# Designing an antibody Fv against HmoA

The target is the heme-degrading monooxygenase HmoA from Thermomonosporaceae: MAQVKVSARDTSQRSEIRVLVYLREPEGERGVIAEAYGRARELLEGTPGLRGDQLLRSVTDPRRFTLVMEWESRRAYAAWEKAHRERGHRSPLRPYQDRERPGGHYEVFALAAGRTFRQGDAVGVSP

The starting binder, with heavy (HC) and light (LC) chains each numbered sequentially: VH: QVQLQETGGGLVQPGASMKLSCKASGFTINDYNIYWVRQRPGQGLEWVAWIEAGSTVSDYNDKVKGRATITRDTSSNTAYLQMSSLTSEDTAVYYCARLEIDKAYWGQGTTVTVSS VL: DIVLTQTPLTLPVSPGQRATISCRASQSSGYFGDIYIQWYQQKPGQPPKLLVYWTSKLASGVPARFSGSGSGTDFTLTIHPVEPEDFATYFCQQSGVLSLTFGGGTKLEIK

Here is the predicted structure of the unmutated complex.
Amino acid sequence: MAQVKVSARDTSQRSEIRVLVYLREPEGERGVIAEAYGRARELLEGTPGLRGDQLLRSVTDPRRFTLVMEWESRRAYAAWEKAHRERGHRSPLRPYQDRERPGGHYEVFALAAGRTFRQGDAVGVSP
Amino acid sequence: QVQLQETGGGLVQPGASMKLSCKASGFTINDYNIYWVRQRPGQGLEWVAWIEAGSTVSDYNDKVKGRATITRDTSSNTAYLQMSSLTSEDTAVYYCARLEIDKAYWGQGTTVTVSS
Amino acid sequence: DIVLTQTPLTLPVSPGQRATISCRASQSSGYFGDIYIQWYQQKPGQPPKLLVYWTSKLASGVPARFSGSGSGTDFTLTIHPVEPEDFATYFCQQSGVLSLTFGGGTKLEIK
């Protein structure tokens, strides 16, 4: 096999970003986070640099949720966030953000390491 | 023991370029985010640039985008700020800093004066 | 960007008294994040020194006479009692969004 210096993923110029938004469902208000996420998804359709988003629910504390956003770069996220903030737009999920969480109610991460194992990831493997 | 030291300031002409250096000691500069923050005479602090730990990913204040470049040289344990098209509004003391949630380490600053 | 407006610009105070410095943010939050405020002290010819982070937590080694508080758009740094070594300029800084912004500063002066 020819020696090829493979850059598995070149993040040297722009690091991928994960934004985690921590949420807690108010007592007696079932489904409000899922509904707010549905509205957030509609607003996010076609957003430049947004690679995906998921709503996670904690297995051990089902009233806790996390929105995960996958951004191609810090620049893409920062530009989007600034544009929305300056127009007075705020996340539909803000009422449910968990402000009592130690470590904060959202965080922005640079992807430090990772891989995706190939398993027909192009076609219908995830639930 | 954590120290940062800026050099490269001085008097420059409008329209010229500059390159500031930030030498780190007591820590490996590539392991931390490094910031450049400036302070214009008699004014507050203004973020200029940031370079991410372990990468070349960087970001800039809108006032300097397109004319500023932040870099790092791991072999010399030094960060750099290059700026072009300087104006009198760029006259400031320039600090490099390692800023964390609960800790902040700043250099002593280097003064850049853009003559009017 | 989130603009931080500090008041007063200059605060004359005698040692032993209480000093209260205000920082107001132009917005109460970014798209996701509430505004958190850091406070820095800066003496002439010296770099800034971190006093408070996350609005109300004291940085290591900072005397208990310093305290930070606030939420939304309104934040304060309180020094009580003021000591002779506290005469300096104080800056607020926000970290609720990725861009960093600083207040214009408040100079604490001996009365």
């Amino acid at each position: 096999m020819a020696q090829v210096k493979v850059s598995a993923r070149d993040t040297s110029q722009r690091s991928e970003i994960r934004v985690l938004v921590y949420l807690r469902e108010p007592e007696g208000e079932r489904g409000v986070i899922a509904e707010a996420y549905g509205r957030a998804r509609e607003l996010l359709e076609g957003t430049p640099g947004l690679r995906g988003d998921q709503l996670l629910r904690s297995v051990t504390d089902p009233r806790r949720f996390t929105l995960v956003m996958e951004w191609e770069s810090r620049r893409a996220y920062a530009a989007w966030e600034k544009a929305h903030r300056e127009r007075g737009h705020r996340s539909p999920l803000r009422p449910y953000q968990d402000r009592e969480r130690p470590g904060g109610h959202y965080e922005v991460f640079a992807l430090a390491a990772g891989r995706t194992f190939r398993q027909g990831d192009a076609v219908g493997v995830s639930p | 023991q954590v120290q940062l030291q800026e050099t490269g300031g001085g008097l420059v002409q409008p329209g010229a370029s500059m390159k500031l250096s930030c030498k780190a000691s007591g820590f490996t500069i590539n392991d931390y985010n490094i910031y450049w923050v400036r302070q214009r005479p008699g004014q507050g602090l203004e973020w200029v640039a940031w370079i991410e730990a372990g990468s070349t990913v960087s970001d800039y204040n809108d006032k300097v985008k397109g004319r500023a470049t932040i870099t790092r040289d791991t072999s010399s344990n030094t960060a750099y700020l290059q700026m072009s098209s300087l104006t009198s509004e760029d006259t400031a003391v320039y600090y490099c800093a390692r800023l964390e949630i609960d800790k902040a380490y700043w250099g002593q600053g280097t003064t850049v004066t853009v003559s009017s | 960007d989130i603009v931080l407006t500090q008041t007063p610009l200059t605060l004359p105070v005698s040692p032993g008294q209480r000093a209260t410095i205000s920082c107001r943010a132009s917005q109460s939050s970014g798209y996701f994040g509430d505004i958190y405020i850091q406070w820095y002290q800066q003496k002439p010819g010296q770099p800034p020194k971190l006093l408070v982070y996350w609005t109300s937590k004291l940085a290591s080694g900072v005397p208990a006479r310093f305290s930070g508080s606030g939420s939304g758009t309104d934040f304060t740094l309180t020094i009580h009692p003021v000591e002779p070594e506290d005469f300096a300029t104080y800056f607020c800084q926000q970290s609720g969004v990725l861009s960093l912004t600083f207040g214009g500063g408040t100079k604490l002066e001996i009365k």

All structures and binding outcomes here are computed predictions, not measurements.

## The LC loops and the target's pocket

Q: The first variant changes LC tyrosine 31 and phenylalanine 32 to leucine. LC Tyr31 lies against target Trp80, His84 and His89, while LC Phe32 reaches into a pocket lined by target Val19, Val21, Trp80 and Tyr106. Would you call this a gain or a loss against the starting design, our first reference?

A: Seemingly a large loss in predicted binding. No reliable bound arrangement emerges. Leucine may be too small to replace these rings, though the two effects cannot be separated.

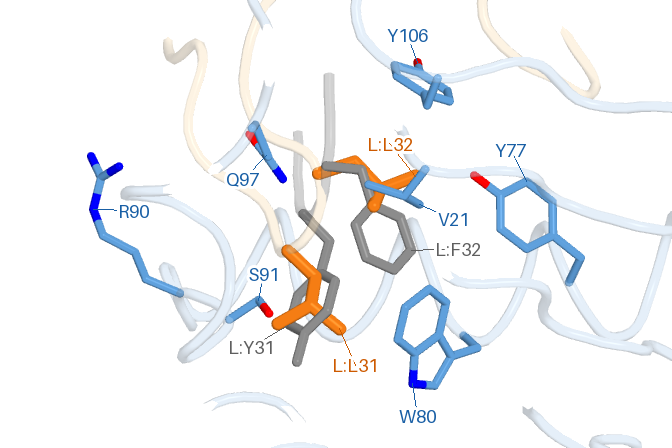
LC tyrosine 31 and phenylalanine 32 to leucine near target Val21, Trp80 and Tyr106, with old side chains gray, new ones orange and target residues blue. Only one of the repeated predictions is pictured each time, with dashes for its possible hydrogen bonds; only those that persist from model to model count as bonds in the text.

Q: Next come LC tyrosine 31 to tryptophan, glycine 33 to arginine and leucine 98 to phenylalanine. LC Tyr31 sits by target Trp80, LC Gly33 grazes target Tyr106, and LC Leu98 meets target Tyr77 and Val108. Does affinity rise or fall?

A: Predicted affinity rises, and this variant becomes the reference. LC Trp31 extends to target Ala40 and Leu44. LC Arg33 forms a salt bridge with target Glu81 and a hydrogen bond with Tyr106, despite nearby Arg85. LC Phe98 rests against target Arg74 and Ala78. Fuller packing and charge pairing may both contribute.

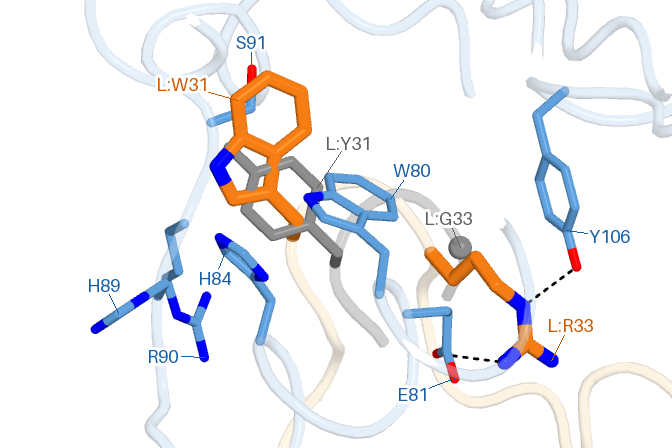
LC tyrosine 31 to tryptophan and glycine 33 to arginine, with target Trp80, Glu81 and Tyr106.

Q: Consider HC threonine 56 to aspartate, LC serine 29 to glutamate and LC phenylalanine 98 to leucine. HC Thr56 has no lasting contact, LC Ser29 hydrogen-bonds to target Arg90 and Arg94, and LC Phe98 meets target Arg74 and Ala78. How would you describe the impact?

A: Most likely negligible for predicted binding, so the reference stays. LC Glu29 pairs with target Arg94, LC Leu98 keeps the same neighbors, and HC Asp56 only brushes target Arg14. Each substitution may be tolerated, or small effects may cancel.

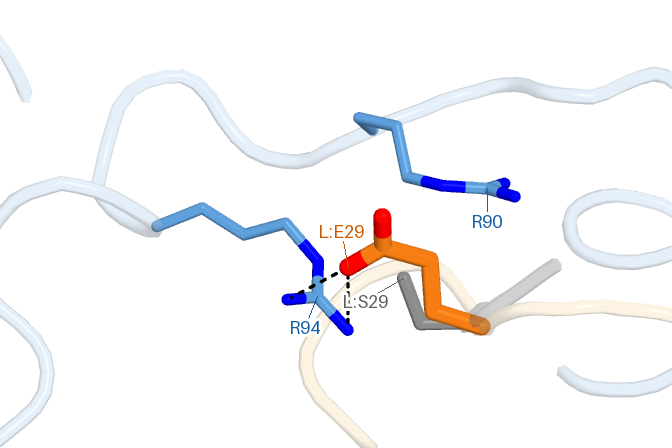
LC serine 29 to glutamate, with target Arg90 and Arg94.

Q: LC Ile35 has no stable contact, while LC Tyr36 touches and hydrogen-bonds to target His105. Do LC isoleucine 35 to phenylalanine and tyrosine 36 to lysine push affinity up or down?

A: Up, by prediction, giving a new reference. LC Phe35 settles against target Arg85, LC Lys36 gives up His105, and LC Trp31 trades target Ala40 for Leu43 and Pro92. An aromatic ring suits arginine's flat, charged group, which may outweigh the lost hydrogen bond.

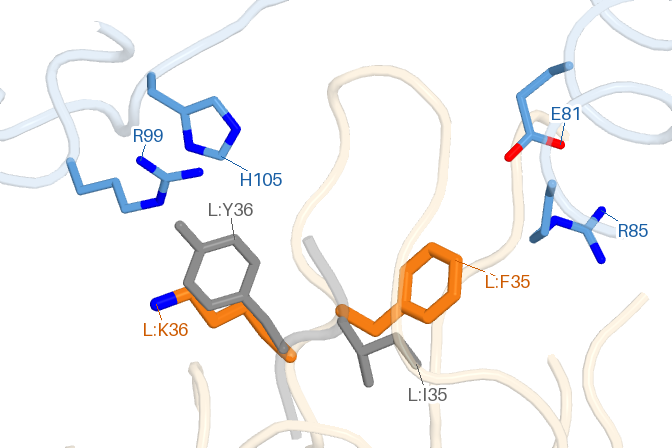
LC tyrosine 36 to lysine and isoleucine 35 to phenylalanine, with target Arg85 and His105.

Q: Now try LC phenylalanine 32 to leucine, aspartate 34 to leucine and phenylalanine 98 to tryptophan. LC Phe32 occupies the pocket, LC Asp34 pairs with target Arg94 and Arg99, and LC Phe98 meets target Arg74, Tyr77 and Ala78. Gain, loss or wash?

A: A heavy predicted loss, with no dependable placement of the binder. Removing both the pocket ring and the acid is a plausible cause, and the tryptophan cannot be judged separately.

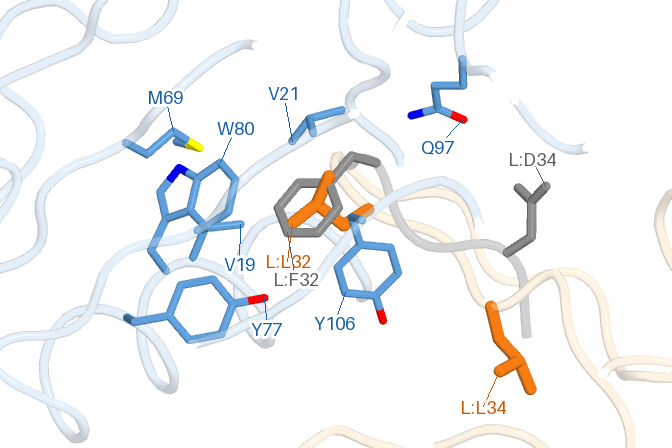
LC phenylalanine 32 and aspartate 34 to leucine, with target Val19, Val21, Trp80 and Tyr106.

Q: Take LC serine 29 to threonine, aspartate 34 to glutamate and phenylalanine 35 to tyrosine. The old residues engage target Arg90, the Arg94 and Arg99 pair, and Arg85, respectively. Is this a gain or a loss, in your view?

A: Seemingly a loss in predicted binding. LC Glu34 keeps both salt bridges, but LC Thr29 loses the hydrogen bonds to target Arg90 and LC Tyr35 leaves target Arg85. Even conservative substitutions may unsettle this loop's fit.

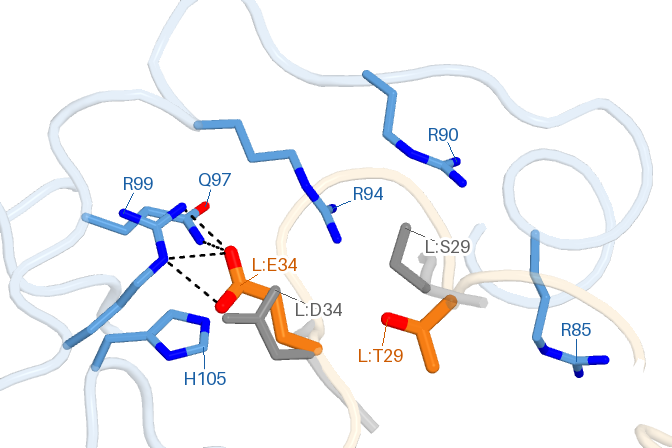
LC aspartate 34 to glutamate and serine 29 to threonine, with target Arg90, Arg94 and Arg99.

## Target Arg74 and the LC aromatic positions

Q: This variant has HC valine 57 to glutamate, HC serine 58 to threonine and LC serine 95 to aspartate. Of the old residues, only HC Val57 consistently touches the target, at Arg74. Does it gain or lose affinity?

A: It gains predicted affinity and becomes the reference. HC Glu57 keeps the contact and adds a salt bridge to target Arg74. That is the likeliest reason, although HC Thr58 and LC Asp95, which make no stable contact, could act indirectly.

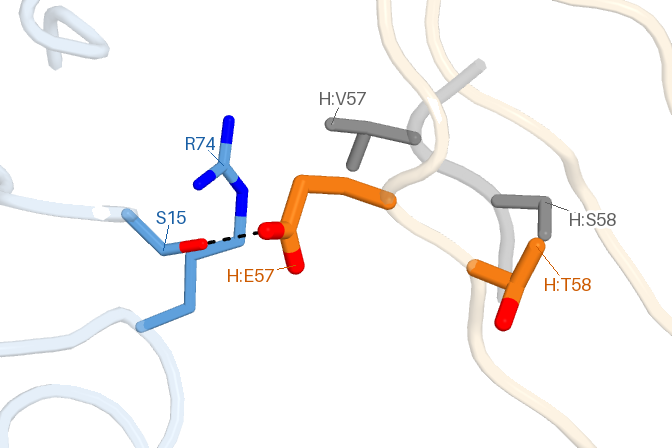
HC valine 57 to glutamate and serine 58 to threonine, with target Ser15 and Arg74.

Q: HC Glu52 also pairs with target Arg74, LC Phe32 fills the pocket, and LC Phe98 touches target Ile17, Arg74, Tyr77 and Ala78. What is the impact of HC glutamate 52 to valine, LC phenylalanine 32 to valine and LC phenylalanine 98 to glutamine?

A: Strongly negative for predicted binding. HC Val52 loses the salt bridge, LC Val32 packs only against target Val21, and LC Gln98 only against target Ala78. Backbone hydrogen bonds persist at LC 32, but apparently cannot offset these losses.

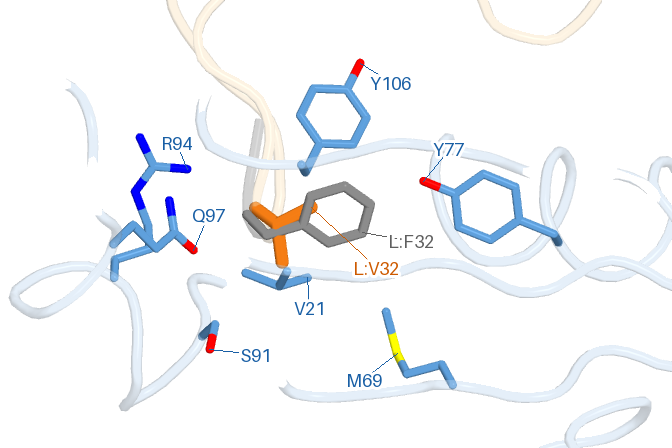
LC phenylalanine 32 to valine, with target Val21, Tyr77 and Tyr106.

Q: Consider LC tryptophan 31 to tyrosine, phenylalanine 32 to methionine and arginine 33 to glutamine. The old residues respectively reach target Leu43, Leu44 and Pro92, fill the pocket, and pair with target Glu81. Does affinity go up or down?

A: Far down, by prediction. LC Tyr31 misses those three residues, LC Met32 touches target Met69 but loses Val19 and Trp80, and LC Gln33 cannot form the salt bridge. Reduced packing and lost charge probably combine.

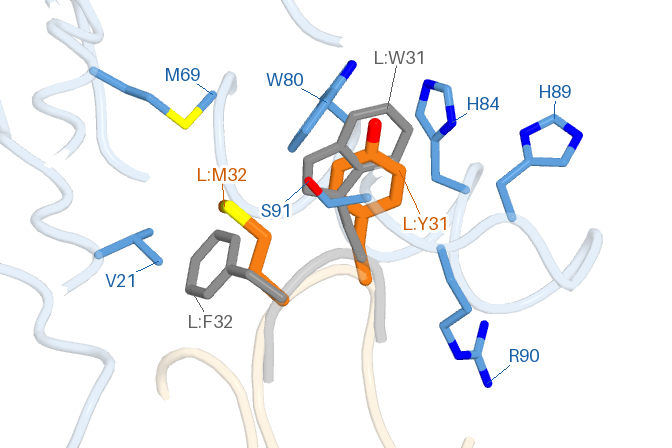
LC tryptophan 31 to tyrosine and phenylalanine 32 to methionine, with target Val21, Met69, Trp80 and His89.

## The loop beside target Arg90

Q: LC Ser29 hydrogen-bonds to target Arg90 and Arg94, the LC Gly30 backbone bonds to target Arg94, and LC Trp54 touches target Gly103. Are LC serine 29 to phenylalanine, glycine 30 to methionine and tryptophan 54 to aspartate a gain, loss or wash?

A: A large predicted loss. LC Phe29 lies against target Gly88 and Arg90 without the hydrogen bonds, LC Met30 adds no packing, and LC Asp54 loses contact. LC Phe35 also leaves target Arg85, suggesting that the bulk disturbs the loop.

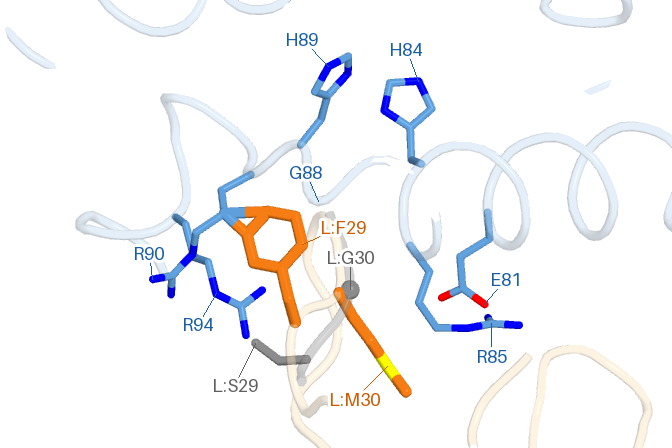
LC serine 29 to phenylalanine and glycine 30 to methionine, with target Gly88, Arg90 and Arg94.

Q: From the same reference come LC serine 29 to glutamate, glycine 30 to tryptophan and phenylalanine 98 to methionine. The first two old residues share target Arg94, and the third sits by target Ile17 and Tyr77. Would you expect a gain or a loss?

A: Seemingly a large loss in predicted binding, despite new contacts. LC Glu29 pairs with target Arg90 and Arg94, and LC Trp30 meets target His84 and Arg85. However, LC Trp31 loses its backbone bond to target Ser91, and LC Met98 misses target Ile17 and Tyr77. LC Glu29 appeared earlier in a neutral variant, so replacing the glycine is a stronger suspect.

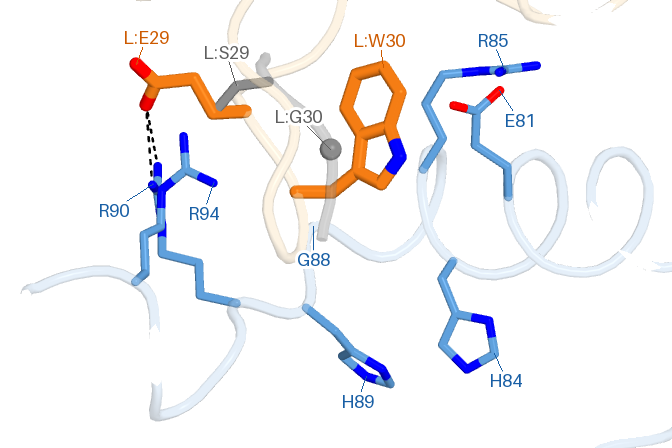
LC glycine 30 to tryptophan and serine 29 to glutamate, with target His84, Arg85, Arg90 and Arg94.

## Charged contacts around the pocket

Q: Try HC glutamate 52 to arginine, LC serine 28 to asparagine and LC tryptophan 54 to glutamate. The old residues contact target Arg74, Arg90 and Gly103, respectively. Is affinity gained or lost?

A: Predicted affinity is lost. HC Arg52 only grazes target Ala110, LC Asn28 loses the hydrogen bond to target Arg90, and LC Glu54 makes no lasting contact. HC Asp59 picks up target Arg74, apparently without compensating fully.

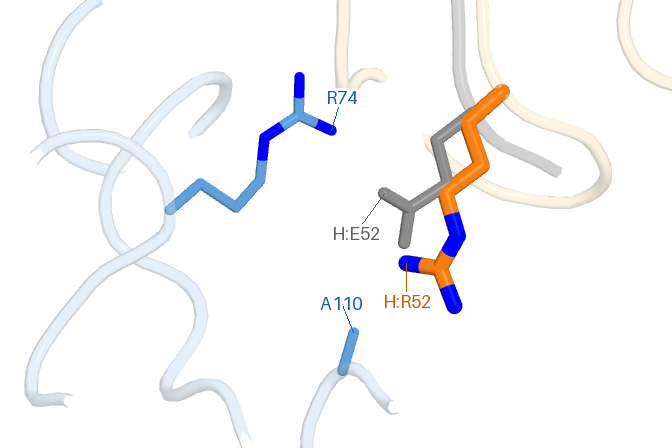
HC glutamate 52 to arginine, with target Arg74 and Ala110.

Q: HC Glu57 pairs with target Arg74, LC Arg33 pairs with target Glu81, and LC Phe98 reaches target Ile17 and Tyr77. How do HC glutamate 57 to valine, LC arginine 33 to serine and LC phenylalanine 98 to leucine affect binding?

A: The predicted effect is strongly negative. Both salt bridges disappear, and LC Leu98 retains only target Arg74 and Ala78. Since LC Leu98 also featured in the neutral variant, the lost charges seem the likelier cause.

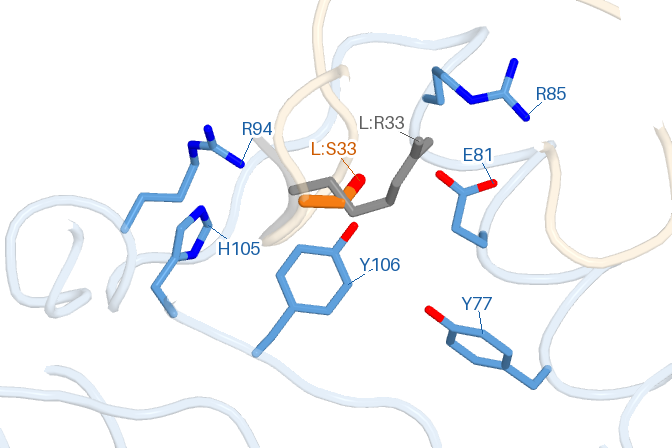
LC arginine 33 to serine, with target Glu81, Arg85 and Tyr106.

Q: With LC Phe32 in the pocket and LC Asp34 bridging target Arg94 and Arg99, which way do LC phenylalanine 32 to leucine and aspartate 34 to glycine move affinity?

A: Sharply down, by prediction, and no credible complex forms. Every replacement of LC Phe32 accompanies a large loss, which suggests that the ring anchors the loop, though it is never changed alone.

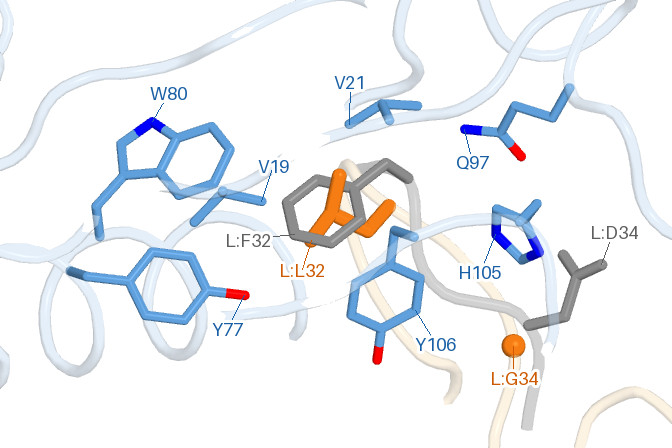
LC phenylalanine 32 to leucine and aspartate 34 to glycine, with target Val21, Trp80, His105 and Tyr106.

## What the target wants

The best design carries LC Trp31, Arg33, Phe35, Lys36, Asp95 and Phe98, plus HC Glu57 and Thr58. Its interface is modelled confidently, and its predicted binding is far better than at the start.

Its sequence: VH: QVQLQETGGGLVQPGASMKLSCKASGFTINDYNIYWVRQRPGQGLEWVAWIEAGSTETDYNDKVKGRATITRDTSSNTAYLQMSSLTSEDTAVYYCARLEIDKAYWGQGTTVTVSS VL: DIVLTQTPLTLPVSPGQRATISCRASQSSGWFRDFKIQWYQQKPGQPPKLLVYWTSKLASGVPARFSGSGSGTDFTLTIHPVEPEDFATYFCQQDGVFSLTFGGGTKLEIK

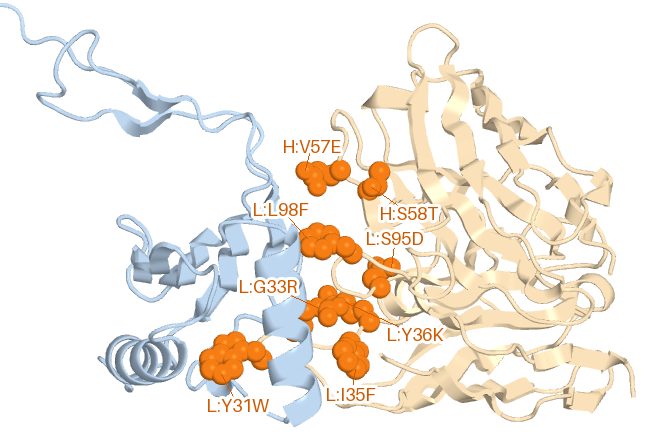
The final complex, with the target pale blue, the binder pale orange and side chains that differ from the start as orange spheres.

The predictions favor an interface centered on LC CDR1, with tryptophan at LC 31 reaching target Leu43 and Leu44, and phenylalanine at LC 32 filling the pocket. Around these rings they favor complementary charges: LC Arg33 for target Glu81, an acid at LC 34 for target Arg94 and Arg99, and acids at HC 52 and 57 for target Arg74. LC Phe35 suits target Arg85, and LC Phe98 suits the patch around target Tyr77, although leucine may serve there.

They disfavor nonaromatic residues at LC 32, bulk in place of LC Gly30, loss of hydrogen bonding at LC 28 and 29, acids replacing LC Trp54, and removal of the salt bridges. Because every variant combines substitutions, each single-position preference remains an inference.